Designing a minibinder for isopentenyl-diphosphate delta-isomerase

The target is isopentenyl-diphosphate delta-isomerase from Clostridiaceae.

Target sequence: MFVLEKIAVVNDKDEIVGYEEKMLVHEKGILHRAFSVVILNSNKEMLLQRRSLVKYHSPGEWTNACCSHQRENESIIEAAKRRIFEELGIEKIELEESFVFQYKCHFSNGLWENEIDHVFIARYEDYIEEFNEEEVEDVKWIELEELKNWIKDRPEDFTYWFKVLMREVEQREITFPR

Starting binder: NEELREFLRRYSLEELREMLAAGENVEELIEILREGLKLSRGDRDVKYEVAIMLREALMYAYENKGIYPDPNFPVK

Predicted complex (target, then binder):
Amino acid sequence: MFVLEKIAVVNDKDEIVGYEEKMLVHEKGILHRAFSVVILNSNKEMLLQRRSLVKYHSPGEWTNACCSHQRENESIIEAAKRRIFEELGIEKIELEESFVFQYKCHFSNGLWENEIDHVFIARYEDYIEEFNEEEVEDVKWIELEELKNWIKDRPEDFTYWFKVLMREVEQREITFPR
Amino acid sequence: NEELREFLRRYSLEELREMLAAGENVEELIEILREGLKLSRGDRDVKYEVAIMLREALMYAYENKGIYPDPNFPVK
């Protein structure tokens, strides 16, 4: 039996007002802090992960490299680095804060995501040797133009929140580093 | 692989499905399925079946026993 981790709950100004059980937060649609990490290489390719079939939420769907939540007693950057390691085995990575956005969605599985999402950009050049099979089914490096075409042609292959993220990137005219 | 074959001699997929359907010893079943998941990395068909059973076992534990076997399950 694991001790249940609590995640940061925020107000509309992104100020932490408490910590609540992760499942309760998603069951009740409580506004909370999240992060998304976008990993790029020098060939203008983005690292994608395919969510494990073990995951209850959006199993088997493709998304950016890492998304999760901030726990009690850690910073958002510490949380992002922790999950990058836990899911993908990447030990050392530099994160650059890019932008923050909010979205709210009620999924068919009965869960809510009501999040202020902190987007980080990172660089990584190496092959992903081992990933956590309970979290990740597969990984892929993809060129940005090919990714845009894939999302357009088969939006059902991707998580809802990744499609929101990519729309935000386009609307904000974010230019990924060379 | 040899380790996967040994695992399947100890816990046939049919027996694992029966354990899941019975809904008893769910914590033990989860740990067995985690081992199976790791060992089936190179066998897509076995990995698929184990992954689905593990998801079901984790959800059963959460919904019916009030057990939280993984702090990152079931969301992002």

All structures and outcomes here are computed predictions, not experimental measurements.

The first mutant is Y62H/D70F/N72Y, which I'd call a predicted loser for binding the target. Binder Y62 lies against target M23 and hydrogen-bonds to target E27, and histidine keeps neither contact. D70F removes an acid from beside target E134 and E135, but the phenylalanine finds no lasting partner. N72Y trades target R83 for M23, and the whole binder shifts. The lost contacts may outweigh any relief from charge repulsion. The starting sequence remains the working design.

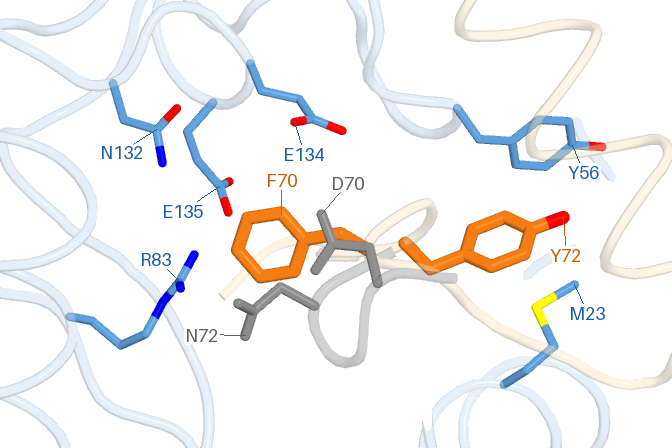
N72Y and D70F near target M23, R83, E134 and E135, with the old binder overlaid on the new pose, old side chains gray, new ones orange and target residues blue. These views use one predicted model apiece and draw its polar contacts as dashes; only those that persist from model to model count as bonds in the text.

Here L37A/A51G/I67M lowers predicted binding sharply. In the working design, binder L37 rests against target V54, E133 and E134, binder A51 meets target L53, and binder I67 only grazes target M1. The mutant cannot be placed reliably, so its contacts are unknown. Smaller side chains could leave gaps, and glycine could loosen helix 4, but neither effect is isolated. We drop all three mutations.

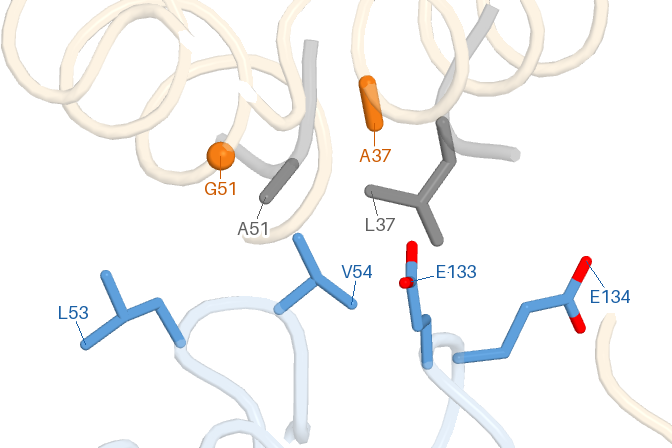
L37A and A51G with target L53, V54, E133 and E134.

Against the working design, Y48R is predicted to make a better binder. Both tyrosine and arginine at this helix 4 position lie against target L53. Elsewhere, binder R55 gains contact with target Y56, and binder N72 gains a backbone hydrogen bond to target K22. A positive charge may suit the target's nearby acids, although the contacts at position 48 do not explain the gain. Y48R joins the working design.

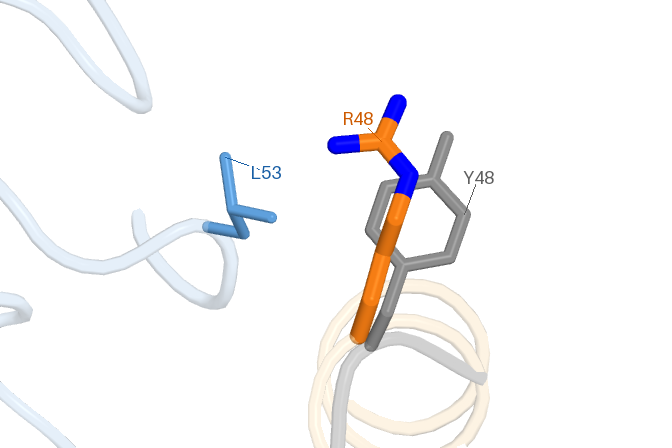
Y48R beside target L53.

R34E in the binder is expected to lower affinity for the target greatly. On helix 3, R34 leans on target E134 and forms a salt bridge with it, whereas glutamate holds no stable contact. Binder L37, R48 and L54 also lose some packing. Since this mutation comes alone, the loss is its own, probably because an attractive charge pair becomes a repulsive one. We keep R34.

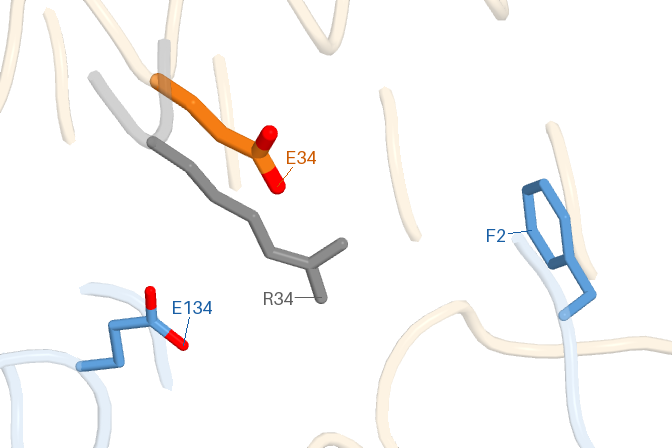
R34E with target F2 and E134.

I'd call K47Q neutral for predicted binding. Binder K47, on helix 4, forms salt bridges with target E133 and E137, while glutamine merely brushes E133. Meanwhile binder R41 picks up a hydrogen bond to the backbone of target E129 and contact with target F131. These may compensate, or the original bridges may be worth little, as is common for charge pairs exposed to water. The working design keeps K47.

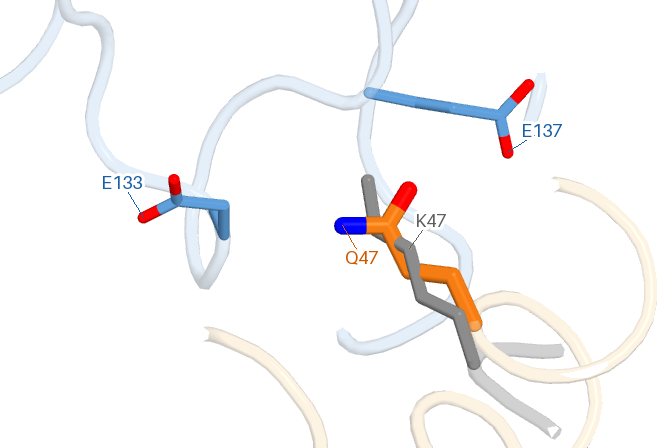
K47Q beside target E133 and E137.

Here P71D keeps modelled binding about steady. The proline, in the binder's C-terminal loop, sits against target F2 and E5. Aspartate forms salt bridges with target R71, R82 and R83, but also lies close to the target's acidic E5 and E86. It gains a backbone hydrogen bond to target K22 as binder N72 loses its own. The gains and costs appear to cancel, and P71D is not adopted.

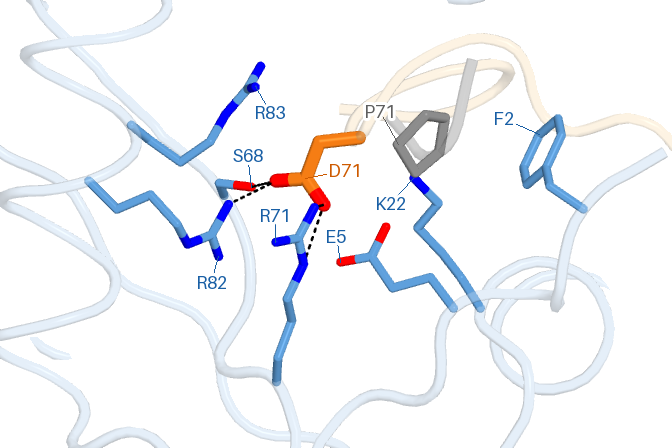
P71D among target F2, E5, K22, R71, R82 and R83.

Against the working design, L37A/F73L/V75A is predicted to make a far poorer binder. Besides trimming L37 on helix 3, it alters the binder's terminal loop, where F73 meets target Y56 and V75 nestles against target K22 and H26. No dependable arrangement of the complex emerges, so there are no new contacts to compare. Lost nonpolar surface is a plausible cause, though no single mutation can be blamed. We discard the set.

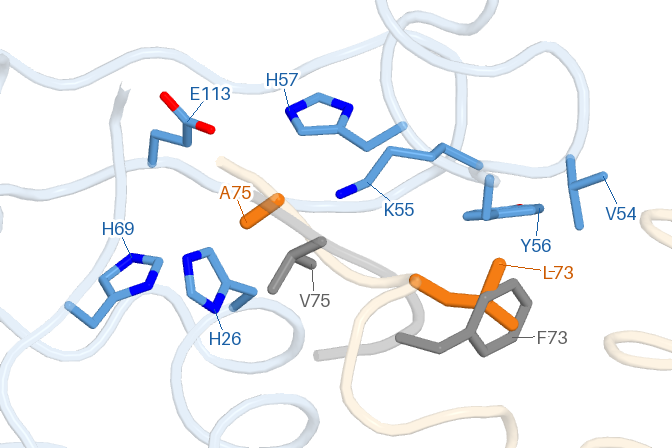
V75A and F73L near target H26, V54, K55, Y56 and H69.

A51K/R55A/V75I in the binder is expected to lower affinity by a large margin. On helix 4, A51K exchanges packing against target L53 for salt bridges with target E133 and E137, while binder R41 loses its bridge to the former and K47 to the latter. R55A retains contact with target V54 but gives up target K55, Y56 and a hydrogen bond to the L53 backbone. In the loop, V75I adds contact with target M23 and L111. The reduced hold around target L53 may outweigh those additions, and the working design stands.

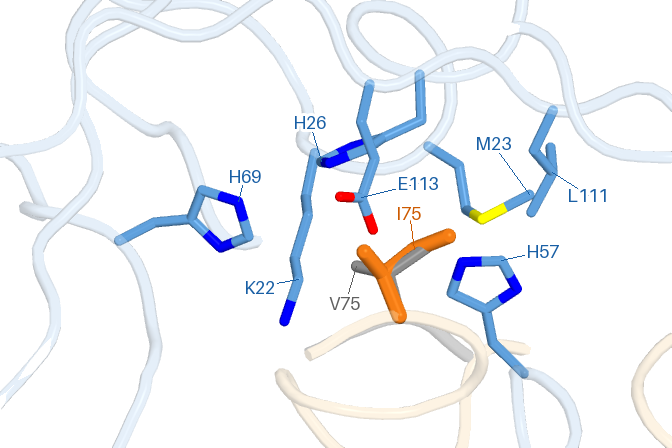
V75I among target K22, M23, H26 and L111.

I'd call A51K/P71S/N72D a loser for predicted binding. Binder K51 again reaches target E133 and E137, and again binder K47 loses target E137 and binder R48 loses target L53. P71S gives up packing against target F2 and E5. N72D makes salt bridges with target K22 and R83, but brings its charge near target E5 and E87. The repeated pattern suggests that lysine at 51 competes with its neighbors for partners, though it is never tested alone. Nothing carries forward.

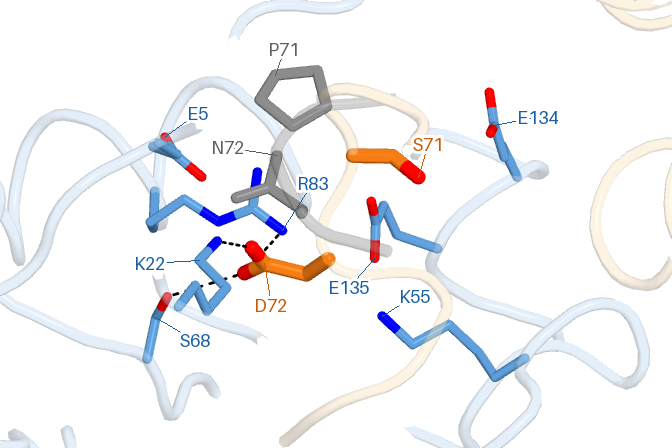
N72D and P71S with target E5, K22, K55, S68 and R83.

Here M53I/L58Y/P74F raises predicted binding. Binder position 53, on helix 4, has no persistent target contact before or after. On the same helix, L58 only skims target V54 and E134, whereas tyrosine packs against the valine and hydrogen-bonds to the glutamate. A ring with a polar tip seems well suited to that mixed surface. In the loop, P74F keeps contact with target M23 and Y56 but loses a backbone hydrogen bond with target H57. The credit belongs to the set, and all three enter the working design.

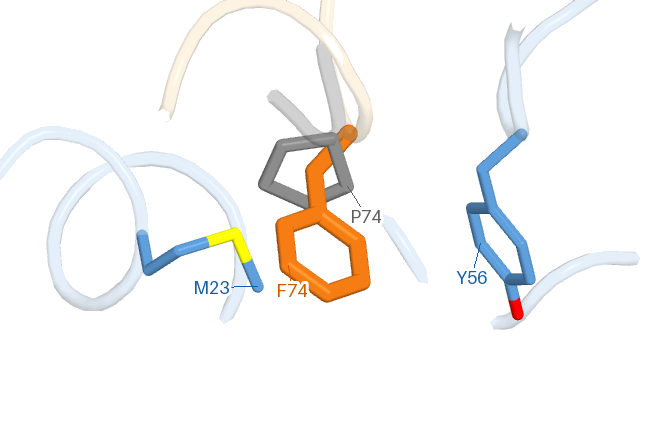
P74F beside target M23 and Y56.

Against the working design, E6R/M19R/E35R is predicted to leave binding essentially unchanged. These positions lie on binder helices 1, 2 and 3, and none engages the target consistently in either form. The binder becomes much more positive, so the result suggests that adding charge away from the interface does little. We leave the set out.

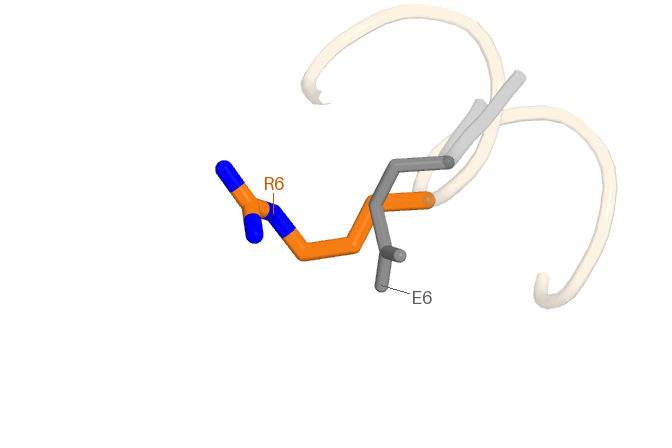
E6R on the binder, with no target residue close enough to draw.

L37V/R48A/Y62L in the binder is expected to lower affinity for the target. Valine at 37 still meets target E133 and E134 but no longer reaches V54. Alanine at 48 hardly reaches target L53, and leucine at 62 loses the tyrosine's faint contact with target E27. Binder Y58 also loses its hydrogen bond to target E134. Shorter side chains probably cover the target's L53 and V54 less well, and the mutant is set aside.

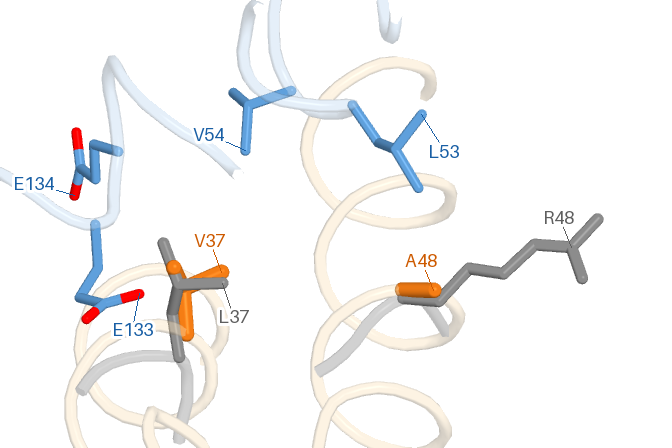
L37V and R48A with target L53, V54, E133 and E134.

I'd call M19R, now on its own, neutral for computed binding. Neither methionine nor arginine at this helix 2 position holds on to the target. Binder I52 gains contact with target L53, without an evident benefit. This agrees with the earlier mutant containing M19R, and the working design retains methionine.

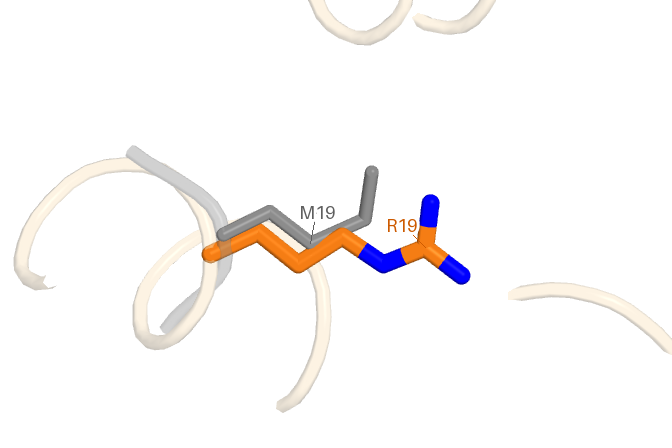
M19R on the binder, with no target residue within drawing range.

Here R9E/R48Y/Y58K keeps predicted binding roughly level. Binder position 9, on helix 1, stays out of the interface, and tyrosine at 48 rests on target L53 as arginine does. Lysine at 58 preserves contact with target V54 and replaces the hydrogen bond to target E134 with a salt bridge. Since Y48R helped earlier, its reversal may be offset by the other mutations, or may matter less in this setting. The working design is unchanged.

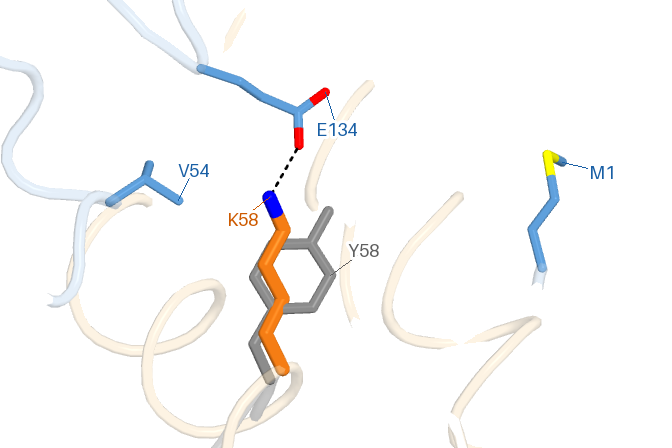
Y58K with target M1, V54 and E134.

Against the working design, E6R/K47Q/N64H is predicted to give a better binder. Positions 6 and 64, on binder helices 1 and 4, have no regular target partner before or after. K47Q surrenders its salt bridges to target E133 and E137, while binder R44 settles against target E137 and D138 and forms a salt bridge with D138. That exchange may help, but K47Q alone was neutral on an earlier design, as was a set containing E6R, so the source of the gain is unclear. All three mutations carry forward.

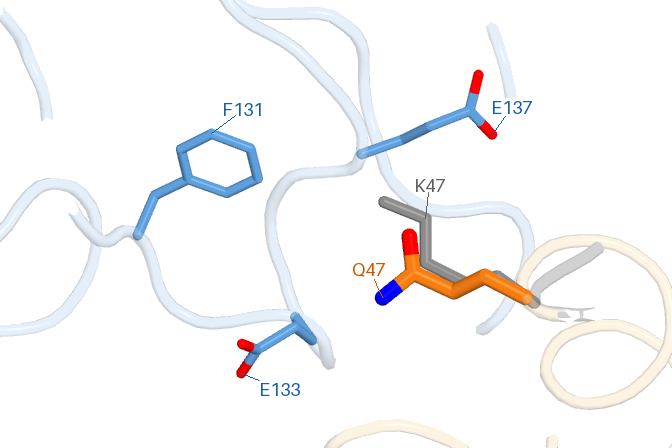
K47Q near target F131, E133 and E137.

L37R/P71N/N72A in the binder is expected to lower affinity severely. Arginine at 37 keeps contact with target V54, hydrogen-bonds to target S52 and the E133 backbone, and pairs with target E137, but loses leucine's packing against target E133 and E134. Binder R34, R41 and R44 each lose contact with a target acid in some way. P71N swaps packing for a hydrogen bond at target E5, and N72A gives up hydrogen bonds to target K22 and K55 and contact with R83. The new polar contacts apparently cannot repay these losses, and we reject the mutant.

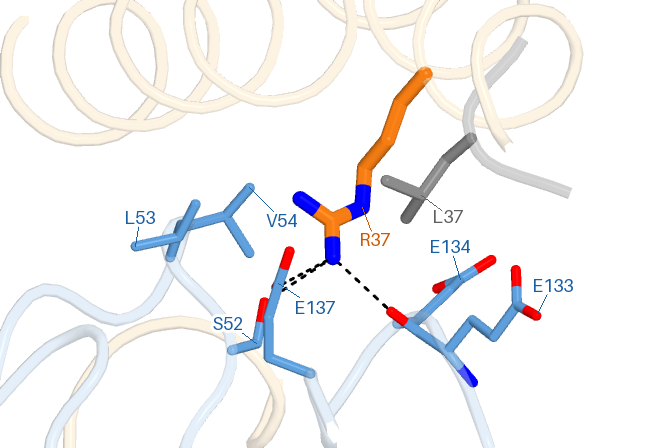
L37R among target S52, V54, E133, E134 and E137.

The best design overall carries E6R/K47Q/Y48R/M53I/L58Y/N64H/P74F. It is predicted to bind far better than the starting binder, and its interface is modelled with confidence.

Final binder: NEELRRFLRRYSLEELREMLAAGENVEELIEILREGLKLSRGDRDVQREVAIILREAYMYAYEHKGIYPDPNFFVK

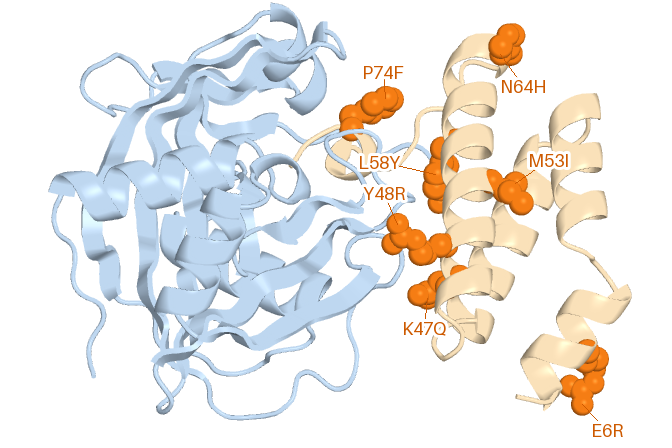
The final complex, with the target pale blue, the binder pale orange and side chains that differ from the start as orange spheres.

The predictions favor a binder that covers target L53 and V54 with nonpolar surface. Binder L37, A51, I52 and L54 provide it, helped by the long side chains of R48 and R55, the latter also hydrogen-bonding to the target's backbone. Binder position 58 appears to suit a side chain that can lie on target V54 while offering a polar tip to target E134, as tyrosine and lysine both do.

Beside that patch, the predictions favor positive residues facing the target's acids. Binder R34 pairs with target E134, binder R41 with target E130 and E133, binder R44 with target D138, and binder R48 with target E137. Single mutations support arginine at 34 and 48, while position 47 can do without a charge. In the binder's terminal loop, the favored design has a hydrogen-bonding N72 near target K22, aromatic F73 and F74 against target Y56, a nonpolar V75 by target H26, and K76 paired with target E115 and D117, although K76 was never varied.

The clearest thing to avoid is an acid at binder position 34. With less certainty, because the mutations came in groups, the predictions also disfavor replacing binder L37, putting glycine or lysine at 51, and cutting R48, R55, N72 or V75 down to alanine. Extra salt bridges are not in themselves expected to strengthen binding, especially where they displace existing contacts or bring like charges together.